Side-chain replacements in a minibinder against archaeal IF-2 subunit beta

The binder covers a surface of the archaeal translation initiation factor IF-2 subunit beta that has three parts: the N-terminal helix, the long loop that follows it, and a helix from later in the chain. The binder is a largely helical protein of 92 residues. Nothing here has been measured in a binding experiment; all structures and outcomes are predictions from a model.

Target sequence: MKSYEELLKKAKEQLPEVASEKARFEIPVFESFIQGSETIISNFVEVANKVERDPAHLQKFILSEAGTSGTLSGQRLTFKGNKTPKFLNLKLSDYYKAFVACKQCDLPDTILNEGDDSAELKCKACGTNYMVKVL

Starting binder sequence: MPKFDKERVRELLNFANRILEDDKFSSYEFIEDLYDFFEAYADQDELLAEFVEALMRQMIYYRYSPSEKRKRRIVRNVAKAVRELLEFLLAQ

Here is the predicted structure of the unmutated complex.
């Protein structure tokens, strides 16, 4: 007879750790907590680096979605307002879909080229090249 | 082990069974309801907190999936993964 702990571990092990068999890429997760009236994302720069995007670009997206301003210091983004890990990580998934994953082949092997009034995503895997939203 | 709300466990199990027993039925709400349910107890149990993080990863994967076929597969896999646990919790 299996215990609660065994069944919980079994359930966790059956949940995939990778987004796609093609990518072989584990999507990073923001680690965040609330301190007073502020939210801290403790691994913000690490996440940006894992998706190969400029931390400043990711910061602009996240702060816009959170409707506030914030400060990047070390690995951490701190901003006013209380946002849950669920909120932040669902916004991270929106960022990934919009600015990281190729719309054609779904692979994250892309380059974001920012101009003054334009932004272009170029896929290194399939060669697709298209304009994305300017933050 | 937290003292889970058995009425809610029964509802989640029924939801999981419907997903697994009907190929044409799928709902993101199942993953979100499951996450919200277990997250409420996660402060009490470190192993549960790890499981809750794994559920959050499934919501992330669902949200950015490019196809409805992959979205349905994620929902079905989550239902498969948790059915035995939910059955156990209901029987306690």
């Amino acid at each position: 007879m299996k215990s609660y702990e065994e069944l919980l571990k079994k359930a966790k092990e059956q949940l995939p750790e990778v987004a796609s068999e093609k990518a072989r890429f584990e999507i990073p997760v923001f680690e965040s907590f609330i301190q007073g009236s502020e939210t801290i994302i403790s691994n913000f720069v690490e996440v940006a680096n894992k998706v190969e995007r400029d931390p400043a670009h990711l910061q602009k997206f996240i702060l816009s979605e959170a409707g506030t301003s914030g400060t990047l210091s070390g690995q951490r983004l701190t901003f006013k307002g209380n946002k849950t890990p669920k909120f932040l990580n669902l916004k991270l998934s929106d960022y990934y879909k919009a600015f990281v994953a190729c719309k054609q082949c779904d692979l994250p092997d892309t380059i974001l080229n920012e101009g003054d009034d334009s932004a272009e995503l170029k896929c290194k895997a399939c060669g697709t090249n298209y304009m994305v939203k300017v933050l | 082990m937290p003292k889970f709300d058995k009425e809610r466990v029964r509802e989640l199990l029924n939801f999981a069974n419907r997903i697994l027993e009907d190929d044409k039925f799928s709902s993101y709400e199942f993953i979100e309801d499951l996450y919200d349910f277990f997250e409420a107890y996660a402060d009490q149990d470190e192993l549960l907190a790890e499981f809750v993080e794994a559920l959050m990863r499934q919501m992330i994967y669902y949200r950015y999936s490019p196809s409805e076929k992959r979205k349905r597969r994620i929902v079905r896999n989550v239902a498969k993964a948790v059915r035995e646990l939910l059955e156990f919790l209901l029987a306690q």

The target's N-terminal helix presents Y4, L7, L8, A11 and, just past its end, L15, bordered by lysines. These residues meet mainly the binder's third and fourth helices. The far end of the binder's third helix reaches the target's loop around I27 and V29 and its later helix from P85 to Y96, where target K86 forms salt bridges with binder E32 and D36. Each design makes one replacement in the running best, initially the starting binder, and is compared with it.

1. The first design makes F51→L in the binder's third helix, where phenylalanine lies against target L8, A11, K12 and L15. The replacement is computed to be neutral and is not kept. Leucine holds A11 and K12 but falls short of L8 and L15, and binder M56 leaves target P85. A smaller hydrophobic side chain apparently covers enough of this patch.

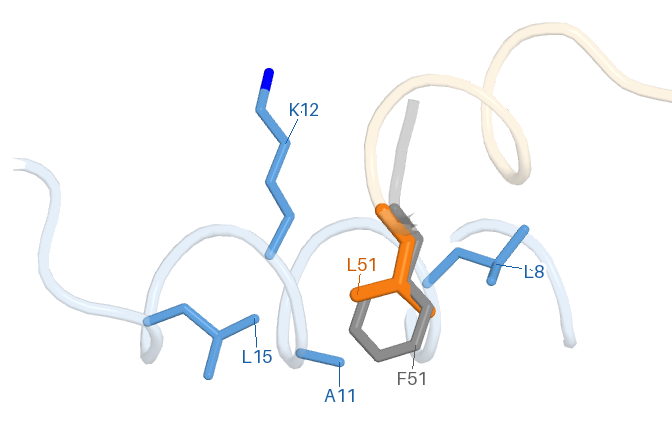
F51→L beside target L8, A11, K12 and L15, with the old side chain in gray, the new one in orange and target residues in blue. In every panel, a dashed line is a polar contact in that particular model; only those that persist from model to model count as bonds in the text.

2. Binder L89, in the fourth helix, rests on the ring of target Y4. With L89→I, the design is about as likely to bind, by the model, and the running best stands. Isoleucine keeps the contact, and binder R57 settles closer against target E26. The two isomers probably offer the ring a similar nonpolar surface.

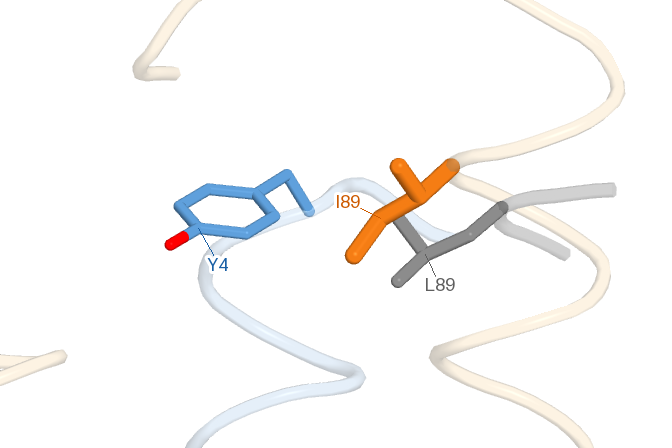
L89→I with target Y4.

3. E50→W replaces a third-helix glutamate that lies along target K12 and forms a salt bridge with it. The computed effect is neutral, so glutamate stays. Tryptophan still lies on K12, which binder A54 now touches too. Nonpolar contact with the lysine's long chain may make up for the lost charge pair.

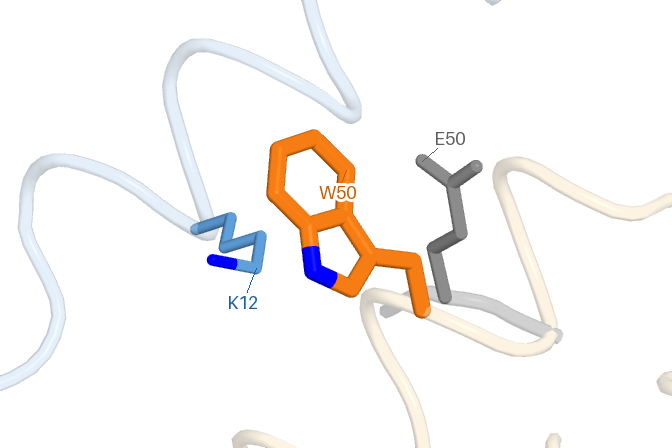
E50→W with target K12.

4. In the fourth helix, A81→N changes a small residue that sits against target Q14 and L15. The model finds binding no more or less likely, and the design is set aside. Asparagine touches Q14 and hydrogen-bonds to its backbone, but neither it nor binder F51 reaches L15. The polar gain and nonpolar loss may cancel.

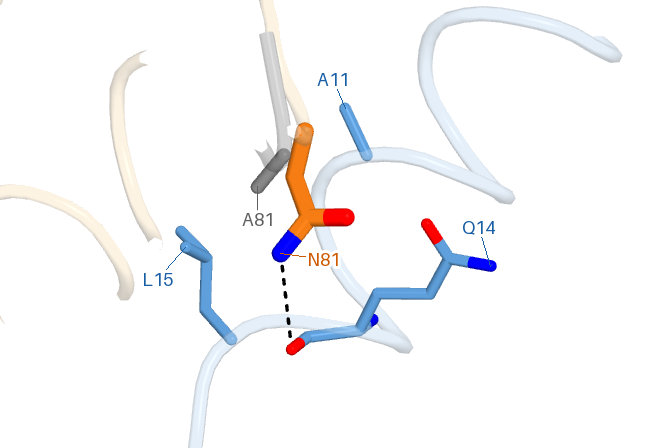
A81→N with target A11, Q14 and L15.

5. Binder L47, early in the third helix, contacts target E5, L8 and K9. L47→P is computed to make no clear difference and is not retained. Proline only grazes L8, which suggests that the leucine's contacts are dispensable. Proline is also generally easier to accommodate near the start of a helix than in its middle.

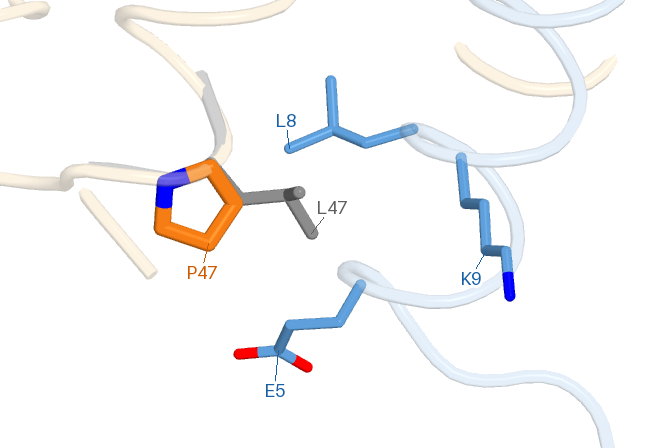
L47→P with target E5, L8 and K9.

6. L89→F returns to the binder leucine that rests on target Y4. This design is as likely to bind as the running best, by the model, and does not displace it. Phenylalanine touches the tyrosine and binder D45 closes in on it, while binder F4 and L85 lose it. The larger ring seems only to redistribute the contacts around this residue.

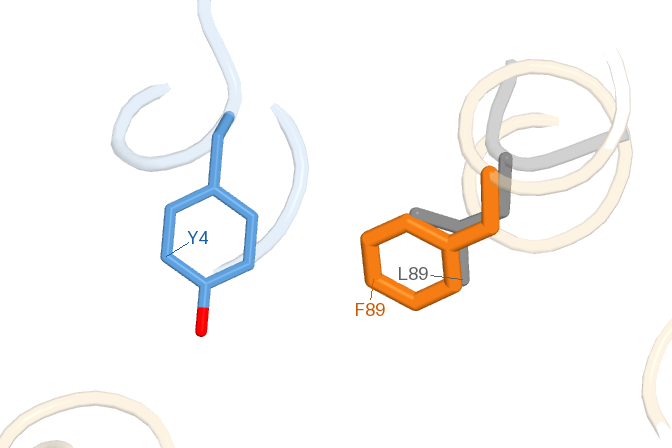
L89→F with target Y4.

7. Binder E84, in the fourth helix, forms salt bridges with target K2 and K10 and lies against L7. The replacement E84→L is computed to be neutral and goes no further. Leucine merely brushes K2 and L7, and binder M56 loses target P85. The salt bridges may be worth little because water competes well for surface charges.

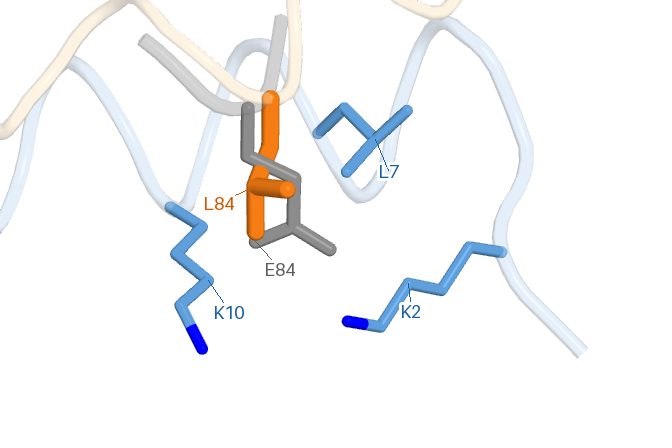
E84→L with target K2, L7 and K10.

8. F4→Y adds a hydroxyl to the phenylalanine in the binder's N-terminal loop that touches target Y4. By the model, the likelihood of binding is essentially unchanged, and phenylalanine remains. The new tyrosine keeps the contact and hydrogen-bonds to target Y4, while binder D45 loses its own hydrogen bond to that residue. One partner appears to stand in for another.

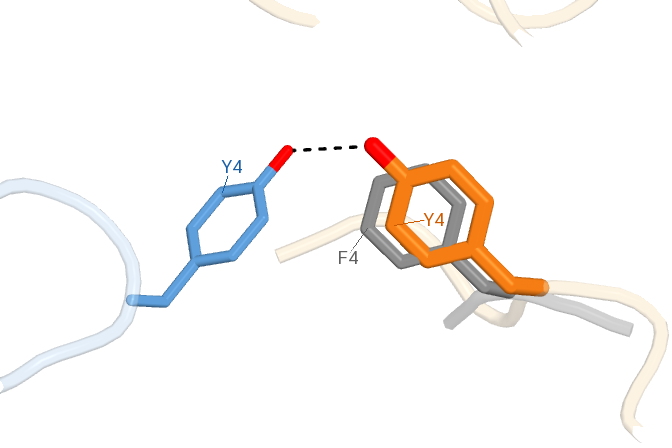
Binder F4→Y with target Y4.

9. S65→A removes a hydroxyl from the binder loop after the third helix, where serine makes only glancing contact with target K97. The replacement is computed to be favorable, and this design becomes the running best. Alanine has no persistent contact with the target, but its neighbors rearrange. Binder I60 gains target V29, binder Y61 hydrogen-bonds to the backbone of target V18, and binder R63 hydrogen-bonds to target S93. Binder M56 and P66 lose target N89 and D106, respectively, and the salt bridge from binder R57 to target E26 breaks. The benefit is probably indirect, with alanine changing how the end of the helix sits on the target.

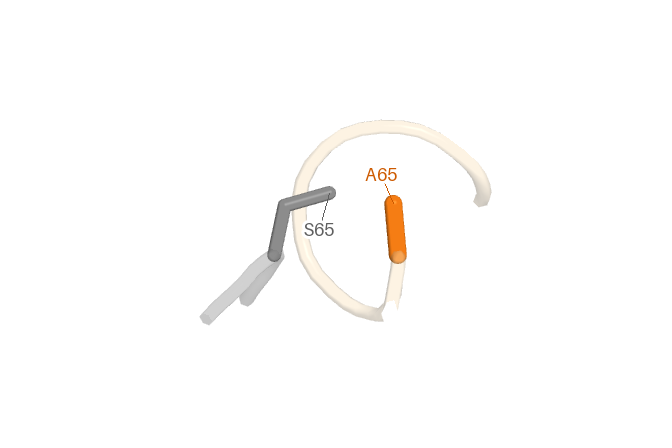
S65→A, with no target residue near enough to be drawn.

10. Binder F25 lies in a loop and makes no lasting contact with the target. F25→Y is computed to be neutral, leaving the alanine design as the running best. Tyrosine also stays clear of the target, so its hydroxyl presumably finds nothing there to pair with. Binder M56 loses target K86 at no evident cost.

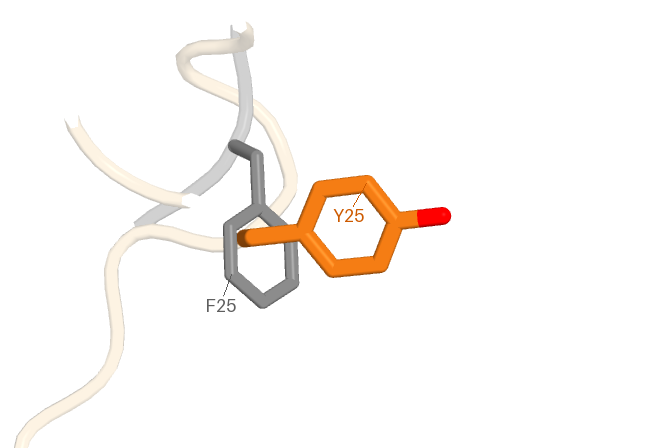
Binder F25→Y, with no target residue close enough to show.

11. P66→S alters the residue next to binder A65, a proline that no longer has a stable contact with the target. The design is less likely to bind, by the model, and is dropped. Serine skims target D106, while binder Y61 loses its hydrogen bond to the backbone of target V18 and binder Y64 leaves target F25. Proline restricts the backbone, so it may hold this loop in a shape that positions the two tyrosines.

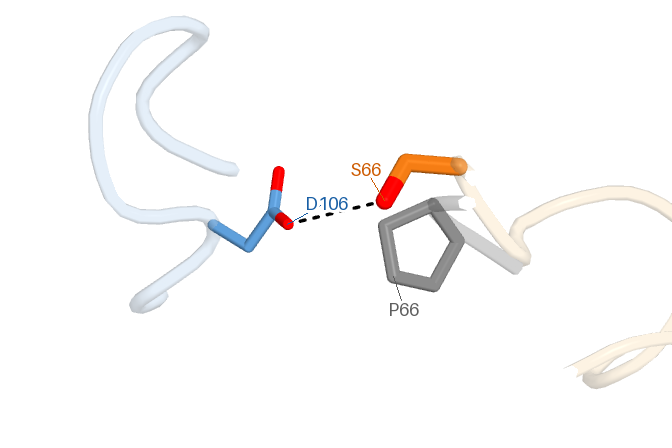
P66→S near target D106, with the previous binder overlaid on the new pose.

12. Binder K80, in the fourth helix, just reaches target Q14. The model treats K80→H as neutral, and lysine is retained. Histidine makes an equally faint contact with Q14, so the position probably lies too far toward the rim for the change to matter.

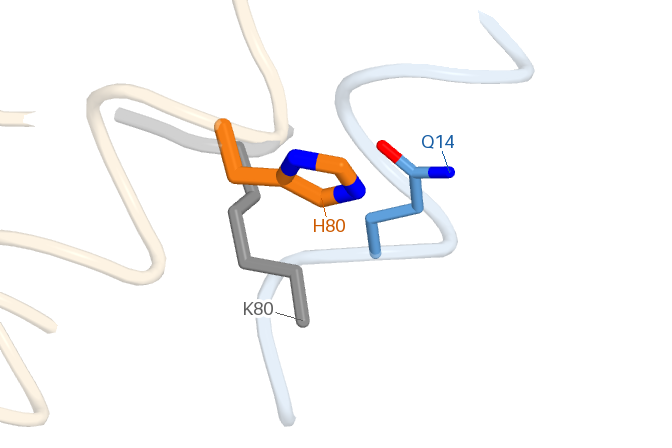
K80→H with target Q14.

13. M56→I replaces a third-helix methionine that lies against target P85 and K86. It is computed to be unfavorable and is discarded. Isoleucine keeps K86 but not P85. That loss alone is a weak explanation, since designs 1 and 7 also lose P85 without penalty. More plausibly, a side chain branched close to the backbone fits this spot, or the helix, less well than flexible methionine.

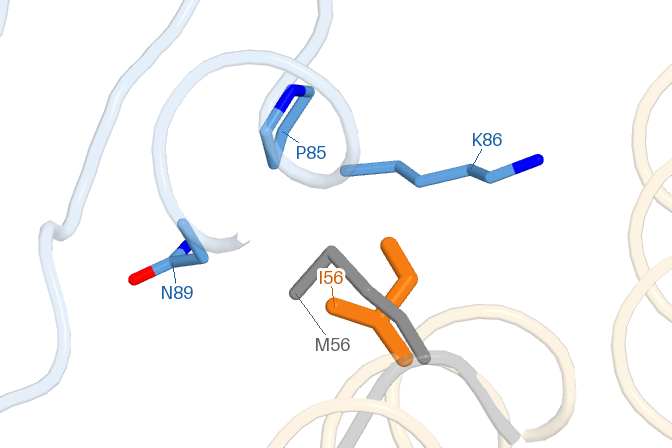
M56→I with target P85, K86 and N89.

14. Binder R57, also in the third helix, has only marginal contact with target V29 and E31 in the running best. With R57→M the design is more likely to bind, by the model, and is carried forward together with A65. Methionine sits firmly against V29. Binder R70 gains a salt bridge to target E21, and binder Y61 gives up its hydrogen bond to the backbone of target V18. A nonpolar side chain likely suits the valine better than an arginine with no firm charge partner, although the new salt bridge may contribute.

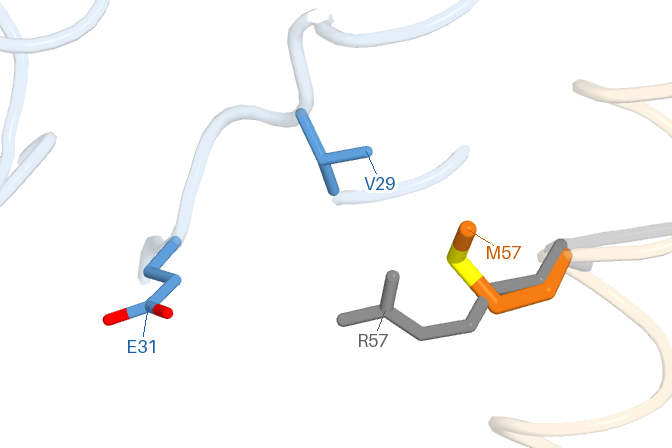
R57→M with target V29 and E31.

15. F51→L is now made in the binder carrying A65 and M57, where phenylalanine still spans target L8, A11, K12 and L15. The computed result is neutral, and the running best is unchanged. Leucine again keeps only A11 and K12, while binder A54 picks up target L15 and binder L85 picks up target L8. Neighbors seem able to cover what the ring leaves open.

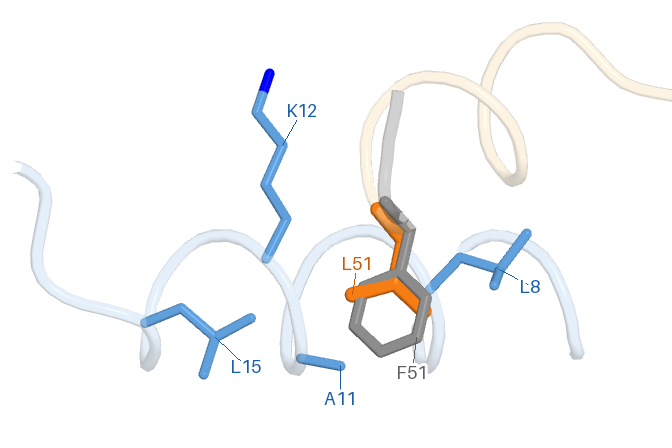
F51→L in the updated binder, with target L8, A11, K12 and L15.

16. F4→M puts a flexible chain in place of the binder ring that touches target Y4. Binding is about equally likely, by the model, and the replacement is not adopted. Methionine hardly reaches the tyrosine, and binder L85 gains target L8. Together with design 8, this suggests that the binder's fourth residue contributes little.

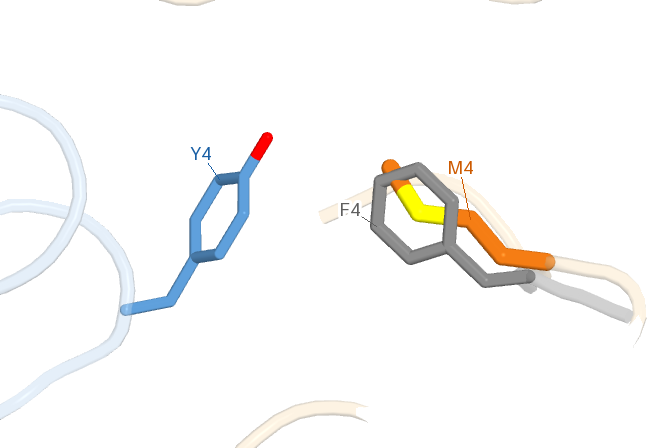
Binder F4→M with target Y4.

17. Binder L55, in the middle of the third helix, lies against target L15. L55→F is computed to be unfavorable, so leucine stays. Phenylalanine scarcely touches L15, binder F51 and V78 both lose that residue, and binder E50 no longer lies along target K12. The ring is probably too bulky for the site and pushes apart the cluster around L15.

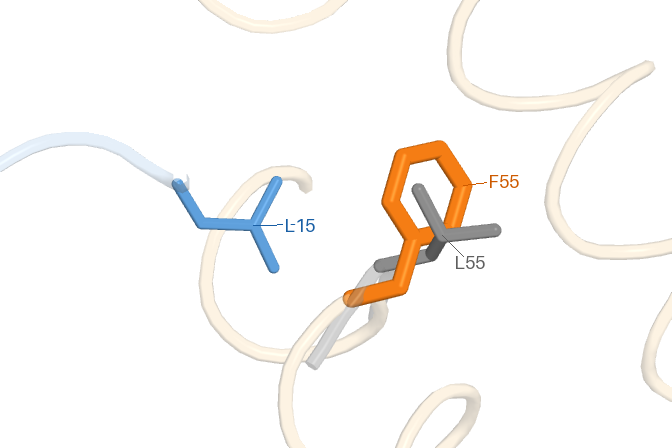
L55→F with target L15.

18. Y28→F removes the hydroxyl from a tyrosine in the binder's second helix that lightly touches target L90. By the model, this design is more likely to bind, and it becomes the running best. Phenylalanine touches L90 just as lightly, and binder M56 loses target K86, so the contacts do not explain the gain. A fully nonpolar ring may sit better beside the leucine or within the binder itself.

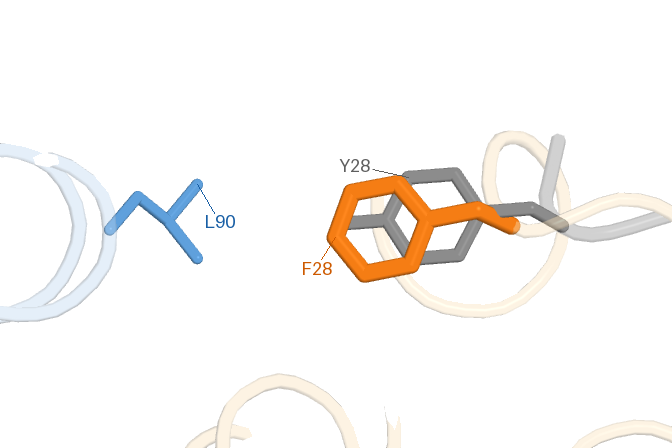
Y28→F with target L90.

19. K80→R keeps the positive charge of the binder lysine that grazes target Q14. The replacement is computed to be neutral and is not kept. Arginine remains at the fringe of Q14, and binder Y61 gains a hydrogen bond to the backbone of target E17. As with histidine, the position seems too peripheral to have much influence.

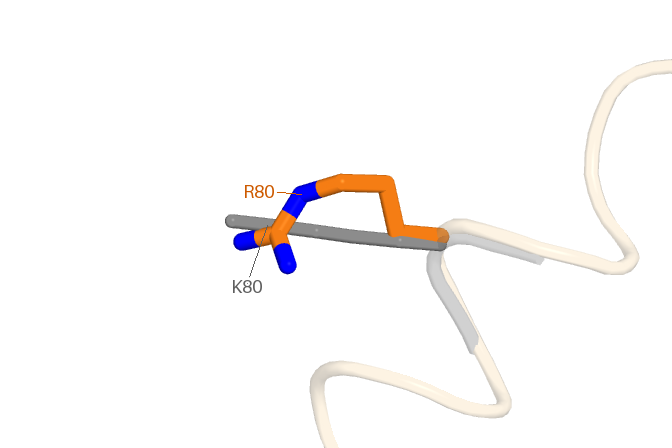
K80→R, with no target residue within drawing range.

The best design overall is design 18, which carries Y28→F, R57→M and S65→A. By the model, it is far more likely to bind than the starting binder, and its interface is predicted with confidence.

Final binder sequence: MPKFDKERVRELLNFANRILEDDKFSSFEFIEDLYDFFEAYADQDELLAEFVEALMMQMIYYRYAPSEKRKRRIVRNVAKAVRELLEFLLAQ

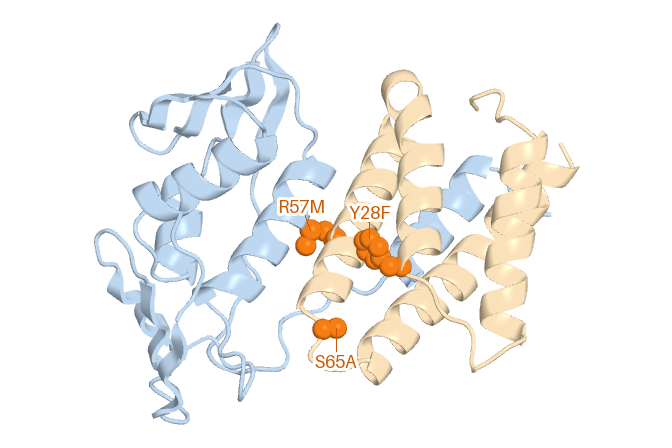
The final complex, with the target in pale blue, the binder in pale orange and the side chains that differ from the start as orange spheres.

The predictions favor a binder that lays nonpolar side chains along target Y4, L7, L8, A11 and L15. Binder positions 51, 55, 78, 81, 85, 88 and 89 supply most of this surface. Position 51 accepts phenylalanine or leucine, and position 89 accepts leucine, isoleucine or phenylalanine, but the fit around target L15 calls for leucine rather than phenylalanine at position 55. Individual replacements at binder positions 4, 47, 50, 80, 81 and 84 make little computed difference, even when they remove salt bridges.

All the predicted gains come where the binder approaches the target's long loop and later helix. There the model favors methionine at binder position 57 against target V29, methionine at 56 beside target P85, phenylalanine at 28 near target L90, and alanine and proline at 65 and 66. Binder I60, Y61, R63 and Y64 carry much of this side of the interface, and binder E32 and D36 pair with target K86, although none of these is tested by replacement. The predictions argue against extra bulk at binder position 55, isoleucine at 56, an unpaired arginine at 57, and the hydroxyl-bearing residues tyrosine at 28 and serine at 65 or 66.